# Designing a minibinder for a Sphingomonas Mor domain

How does a small protein grip a surface made of exposed backbone, polar loops and charged side chains, with only scattered hydrophobic patches? Polar groups are already content in water, so a binder that covers them must offer well-placed partners in return. That was the problem posed by this site on a Mor transcription activator domain-containing protein from Sphingomonas.

Target sequence: MTRDTARSEQIEDVIHVIGSKNFMKLCEALGGTNVYVPKVISPNNVIRAAIGEKAAGLLSEYFSSTVLRLPKAHTRRQKVIELALSGQMTVAEAALACDYSERRVYQLLAAQKKDDNQLDLFA

Starting minibinder, 66 residues: DKLLKKIIKKMEKRAYKIIKENREDSDPDDEFIINFNVVFGGDNYDLRFEYRDGKLYLIHLSVSSQ

In silico complex, binder last:
């Protein structure tokens, strides 16, 4: 199993347990990090700070003693890209939710595809 | 002071073990964030370690009585 496949399956499981809203909050606070989920979530834990006691408790219940590999940097730019690609809302709805114009979101999506191709072109 | 240093050292070892066990599956540039809560001698120790650039840093430490 590749790292990308295992990460995608972990992300799906986390979203199932805490919901997509809490997952987005977690990524806004801790994206681009590997976060250890302890059995006991203390009040000072960064996970609890990000998503609250109830959702942090669910993570500890289902994912204790594991490391969550959170996607890199959930800026407003990354948030709108993920919402637009989720299939859960339209580009227009994602743009409104994240304070972008619809045109700007299409520009960001186009830029995302270019960055992916750029990694392949430098041989 | 001696006790606190021993607890920190023990938890550093545990943090390195967690990192080692999970590094092969992680992006090599990604940071690790590891919170521990340890109860010892009637005191509650909260520690947060961050691993970045090949180094482990103790970012937060608090001690409270139970």
């Amino acid at each position: 199993m590749t790292r990308d496949t295992a990460r995608s399956e972990q992300i799906e499981d986390v979203i199932h347990v805490i919901g997509s809203k809490n997952f987005m909050k977690l990524c806004e606070a801790l994206g681009g990090t590997n976060v250890y989920v302890p059995k006991v979530i203390s009040p000072n834990n960064v996970i609890r700070a990000a998503i609250g006691e109830k959702a942090a408790g669910l993570l500890s219940e289902y994912f204790s003693s594991t490391v969550l590999r959170l996607p890199k940097a959930h800026t407003r730019r990354q948030k709108v890209i993920e919402l637009a690609l989720s299939g859960q809302m339209t580009v227009a709805e994602a743009a409104l939710a994240c304070d972008y114009s619809e045109r700007r979101v299409y520009q960001l999506l186009a830029a995302q595809k270019k960055d992916d191709n750029q990694l392949d072109l430098f041989a | 002071d001696k006790l606190l240093k021993k607890i920190i050292k023990k938890m550093e070892k545990r943090a390195y073990k967690i990192i080692k066990e999970n590094r092969e599956d992680s992006d090599p540039d990604d940071e690790f964030i590891i919170n521990f809560n340890v109860v010892f001698g009637g005191d509650n120790y909260d520690l947060r370690f961050e691993y970045r650039d090949g180094k482990l840093y103790l970012i937060h430490l608090s001690v409270s009585s139970q």

All structures and outcomes here were computed, and none was measured experimentally. In the starting model, the binder's first strand paired with the target's strand at Asn34 and Tyr36, with a helix and a loop alongside. In each round, a script made one or two replacements in the parent, the best design so far.

## The loop and the first strand

Carrying p.Asp27Glu, the modelled complex appeared about as stable as the parent's. In the binder's loop, Asp27 had only grazed target Arg3, whereas the longer glutamate formed a salt bridge with it. Binder Ser26 meanwhile lost its hydrogen bond to target Asn34, so one polar contact may have offset the other. The parent stayed.

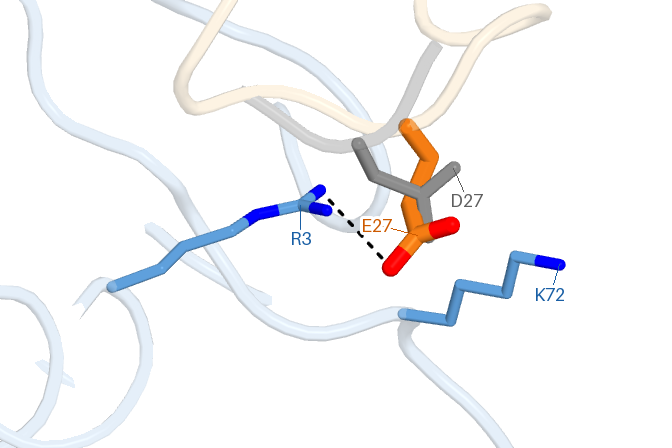
The p.Asp27Glu replacement near target Arg3 and Lys72, with the old side chain gray, the new one orange and target residues blue. These views use one predicted model apiece and draw its polar contacts as dashes; the text counts only contacts that most of the models share.

The p.Asn37Phe variant was a keeper, predicted to bind better. On the binder's first strand, Asn37 had rested against target Ser42, and phenylalanine reached Val40 as well. Covering that hydrophobic side chain probably outweighed the loss of a backbone hydrogen bond between binder Ser26 and target Arg3.

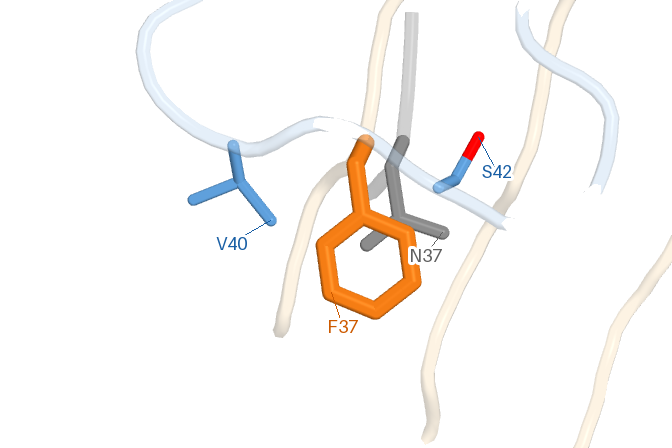
The p.Asn37Phe replacement with target Val40 and Ser42.

With p.Ile33Leu + p.Phe37Tyr applied, predicted binding fell sharply, and no reliable complex emerged. Binder Ile33 had paired its backbone with target Asn34 and Tyr36 while touching Thr33 and Val46. Leucine favors strands less than isoleucine does, and tyrosine would bring a hydroxyl toward the target's Val40 patch. Either could have been responsible, and both were discarded.

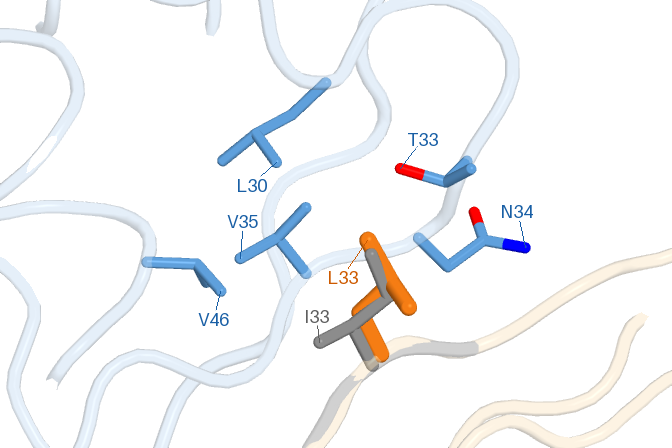
The p.Ile33Leu replacement among target Leu30, Thr33, Asn34, Val35 and Val46.

Against the target, the p.Ser26Ala form was predicted to perform far worse than the parent, with no dependable placement. Alanine removed the loop hydroxyl that had bonded to target Asn34. That loss was an incomplete explanation, since the same bond had vanished harmlessly in the first round.

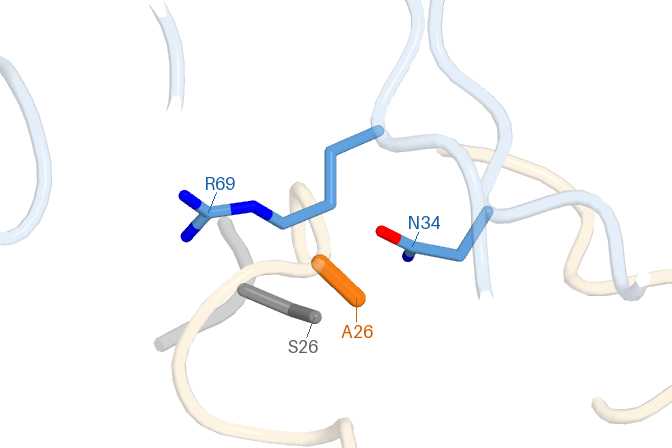
The p.Ser26Ala variant overlaid on the parent's pose, near target Asn34 and Arg69.

## Along the paired strands and the flanking helix

When it came to p.Ile18Ser, predicted binding got much worse, and the binder's position became uncertain. Ile18, on the binder's helix, had lain against target Tyr36. A small, polar serine would probably leave that ring poorly covered, and it is also a weaker helix former. The parent kept its isoleucine.

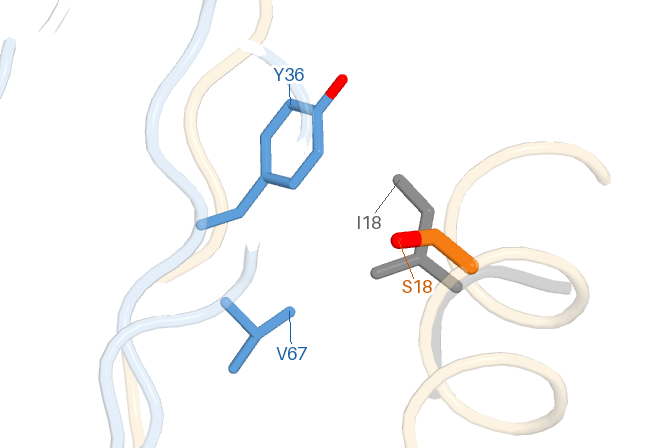
The p.Ile18Ser variant overlaid on the parent's pose, near target Tyr36 and Val67.

Upon p.Asn35Asp, the complex was expected to form far less readily, and no convincing model resulted. Binder Asn35, on the first strand, had leaned on target Asn45. Aspartate has nearly the same shape but is negative and cannot donate a side-chain hydrogen bond, which may have suited it poorly to the backbone carbonyls of that target loop.

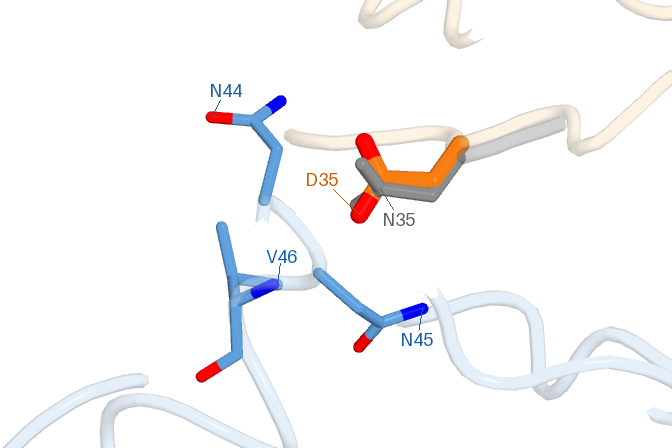
The p.Asn35Asp variant overlaid on the parent's pose, near target Asn44, Asn45 and Val46.

Carrying p.Glu31Pro, the modelled complex appeared far less stable than the parent's and had no well-defined arrangement. Binder Glu31, just before the first strand, had made backbone hydrogen bonds with target Asn34. Proline restricts the backbone, perhaps awkwardly in this particular parent, but the contacts did not establish a cause.

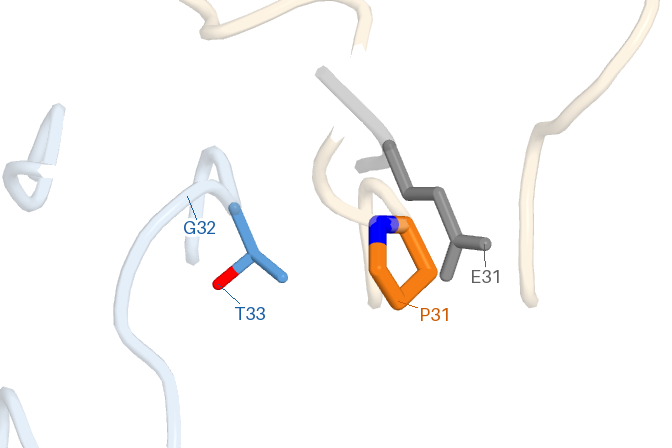
The p.Glu31Pro variant overlaid on the parent's pose, near target Gly32 and Thr33.

The p.Ile34Gln variant was dropped, with much weaker predicted binding and no trustworthy pose. Binder Ile34 had met target Tyr36 from the first strand, as binder Ile18 did from the helix. Polar substitutes had now fared badly at both positions, suggesting that the ring needed hydrophobic company.

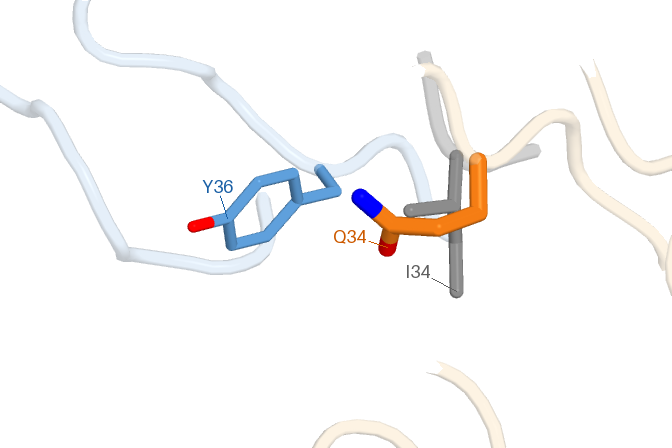
The p.Ile34Gln variant overlaid on the parent's pose, beside target Tyr36.

With p.Asn35Gln applied, predicted binding was enhanced, and this became the parent. Glutamine kept the binder's contact with target Asn45 and added hydrogen bonds to the backbone of Asn44 and Val46. One extra methylene apparently brought the amide within reach. Together with the aspartate result, this pointed to a need for both length and a neutral group able to donate hydrogen bonds.

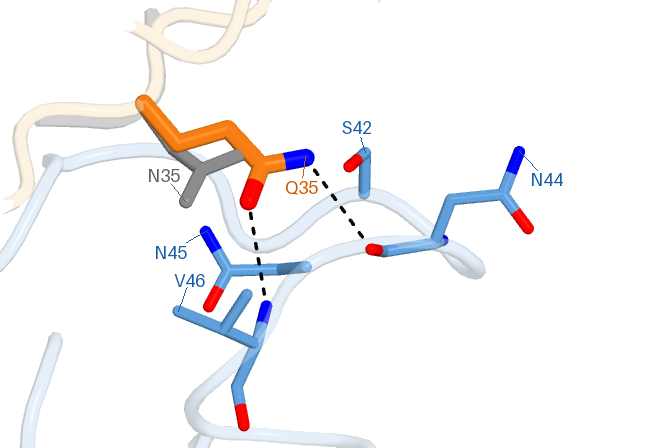
The p.Asn35Gln replacement with target Ser42, Asn44, Asn45 and Val46.

## The helix tip and the binder's sheet

Against the target, the p.Glu24Gly form was predicted to perform on a par with the parent, which was retained. Neither residue at this spot near the end of the binder's helix made a steady target contact. A backbone hydrogen bond to target Arg69 shifted from binder Asp25 to Asn22, while binder Ser26 and Asp30 let go of target Asn34 and Gly32, respectively, at no evident net cost.

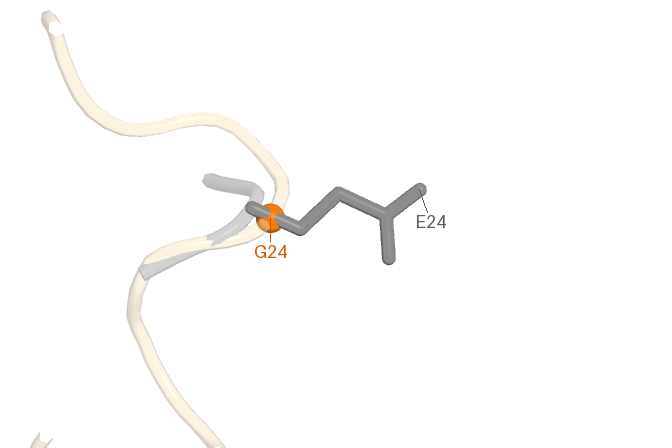
The p.Glu24Gly replacement, with no target residue close enough to be drawn.

As for p.Phe32Trp, predicted binding stayed about where it was. At the start of the binder's first strand, phenylalanine had touched target Asn34, and tryptophan also reached Val67. Binder Glu31, however, lost one of its backbone hydrogen bonds to target Asn34. The larger ring seemed tolerated without being useful, and it was not kept.

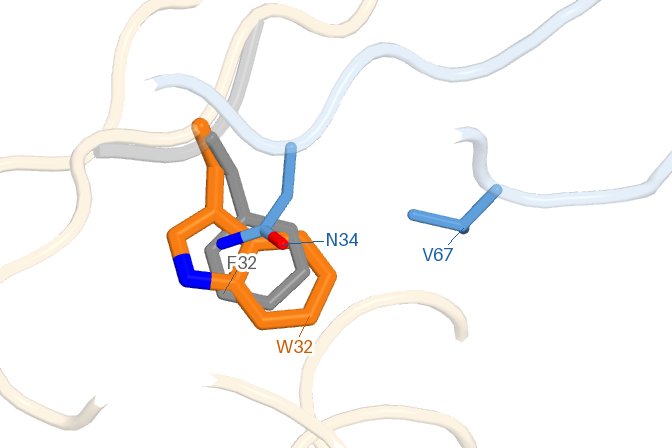
The p.Phe32Trp replacement near target Asn34 and Val67, with the old binder overlaid on the new pose.

Upon p.Ser62Gly, the complex was expected to form about as readily as before. Ser62, on the binder's third strand, had bonded to target Asn44 in the starting design but had no lasting contact in this parent. Glycine made none either, so there was presumably little to lose, and the parent was unchanged.

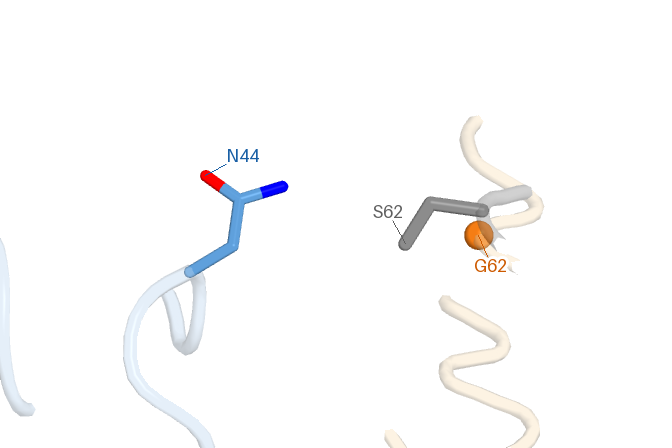
The p.Ser62Gly replacement near target Asn44.

Carrying p.Asp25Phe + p.Glu31Pro, the modelled complex appeared more stable than the parent's, and both replacements went forward. At the binder's helix tip, Phe25 preserved the backbone hydrogen bond to target Arg69. Binder Pro31 retained the backbone bonds to target Asn34, presumably through its carbonyl, and added contact with Thr33. Binder Asp30 gained a backbone hydrogen bond to target Asn34, while binder Phe36 lost touch with target Tyr36.

Neither replacement could be credited alone. The same proline had fared badly earlier, so its effect probably depended on its surroundings, which now included binder Phe25 and Gln35.

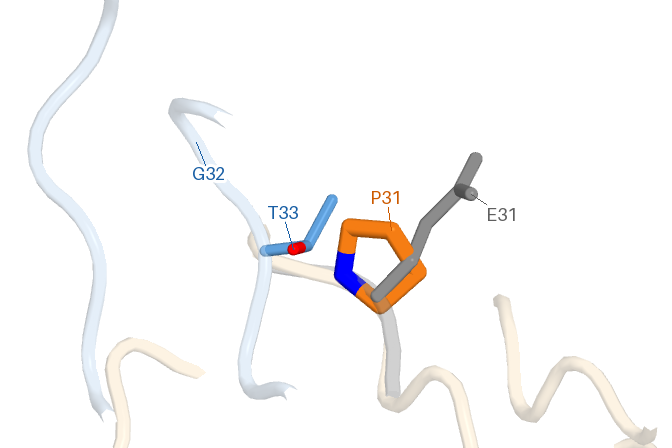
The p.Glu31Pro replacement with target Gly32 and Thr33.

The p.Glu24Ala + p.Phe32Glu variant was rejected, predicted to bind far worse and lacking a credible pose. In this parent, binder Glu24 had made a backbone hydrogen bond to target Arg3, which alanine could in principle preserve. Binder Phe32 had covered target Asn34 and Val67. Swapping that ring for a charge was the likelier culprit, although the pairing left this unproven.

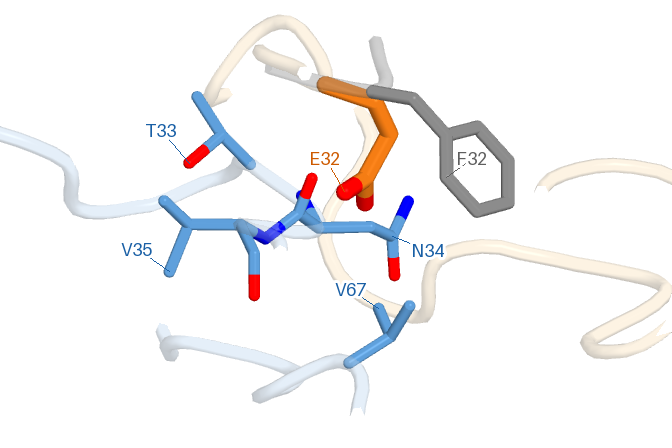
The p.Phe32Glu replacement overlaid on the parent's pose, near target Thr33, Asn34, Val35 and Val67.

With p.Pro31Tyr + p.Gln35Val applied, predicted binding was greatly reduced, and the binder could not be placed with confidence. Tyrosine put a bulky, rotatable ring where binder Pro31 had fitted against target Thr33 and Asn34. Valine could not reproduce binder Gln35's side-chain hydrogen bonds to the backbone of target Asn44 and Val46. Either change, or both, might have caused the decline.

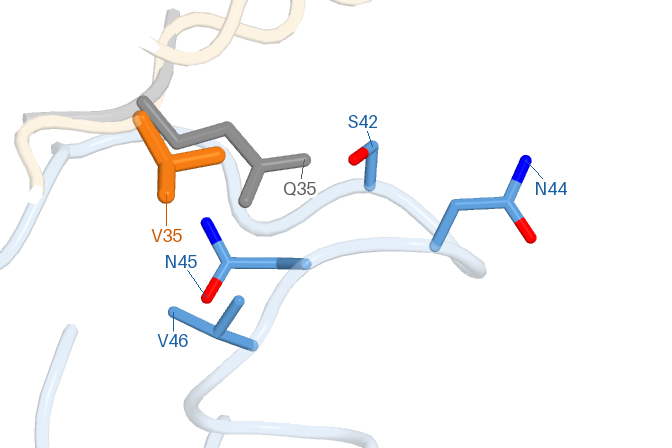
The p.Gln35Val replacement overlaid on the parent's pose, near target Ser42, Asn44, Asn45 and Val46.

## The second strand and the loop

Against the target, the p.Arg48Met form was predicted to do about as well as the parent and was not adopted. From the binder's second strand, both arginine and methionine lay against target Val46. The contact therefore seemed to rely on a long aliphatic stem, with the charge contributing little.

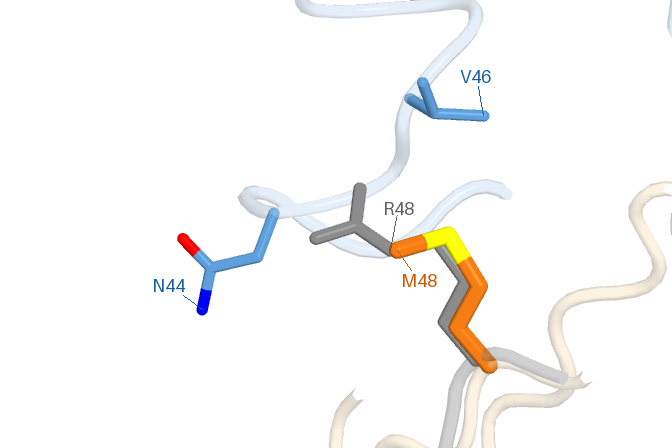
The p.Arg48Met replacement with target Asn44 and Val46.

When it came to p.Asp46Met, predicted binding got far worse, leaving no reliable pose. Binder Asp46, on the same strand, had hydrogen-bonded to target Ser42. Methionine is a poor partner for a hydroxyl, and its extra length may also have crowded the target's loop. The aspartate stayed.

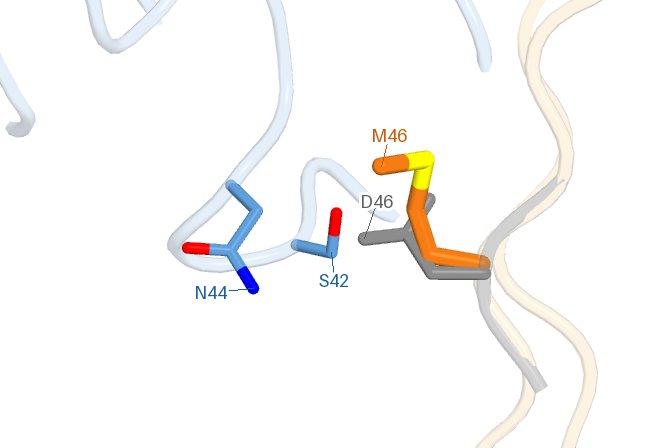
The p.Asp46Met variant overlaid on the parent's pose, near target Ser42 and Asn44.

Upon p.Ser26Ala, the complex was expected to form more readily, and the replacement was kept. By now, binder Ser26 only brushed target Arg3, Asn34 and Arg69. Alanine settled against Asn34 and made a backbone hydrogen bond to Arg3, while neighboring binder Phe25 gained contacts with target Ala6, Arg7 and Gln10.

This reversed the earlier result for the same replacement. Plausibly, the hydroxyl no longer had a job, and removing it helped seat a phenylalanine that the earlier parent had lacked.

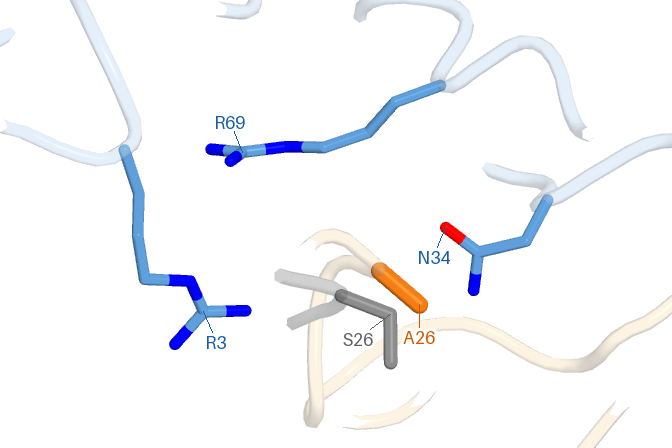
The p.Ser26Ala replacement near target Arg3, Asn34 and Arg69, with the old binder overlaid on the new pose.

## What this target wants

The best design carried p.Asp25Phe + p.Ser26Ala + p.Glu31Pro + p.Asn35Gln + p.Asn37Phe. It had a confidently modelled interface and was predicted to bind far better than the starting design.

Final sequence: DKLLKKIIKKMEKRAYKIIKENREFADPDDPFIIQFFVVFGGDNYDLRFEYRDGKLYLIHLSVSSQ

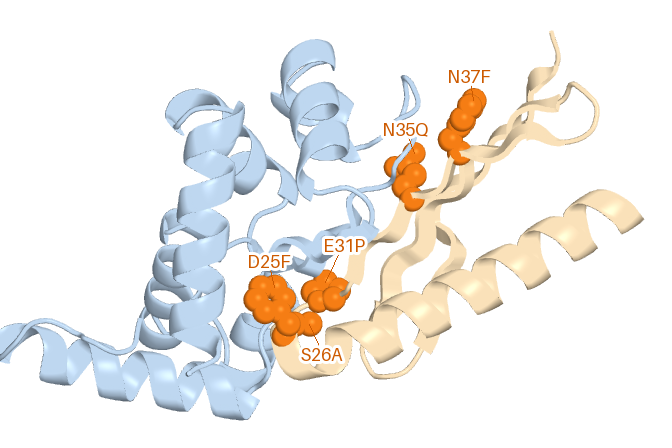
The whole final complex, with the target pale blue, the binder pale orange and side chains that differ from the start as orange spheres.

The predictions favored backbone pairing from binder positions 31 and 33 to the target's Asn34 and Tyr36 strand, flanked by hydrophobic side chains. These were binder Ile18 and Ile34 on target Tyr36, an aromatic ring at binder position 32 by target Val67, and binder Phe37 on target Val40. At the target's polar loop, they favored glutamine at binder position 35 to reach the backbone and aspartate at 46 to meet target Ser42. Binder position 48 accepted either arginine or methionine.

Binder Phe25, Ala26 and Pro31 were favored as a set, with the phenylalanine against the target's N-terminal helix. Neither the alanine nor the proline could be assumed to help in another background. The predictions argued against polar side chains beside target Tyr36, a negative charge at binder position 35 and probably at 32, and a hydrophobic substitute for binder Asp46.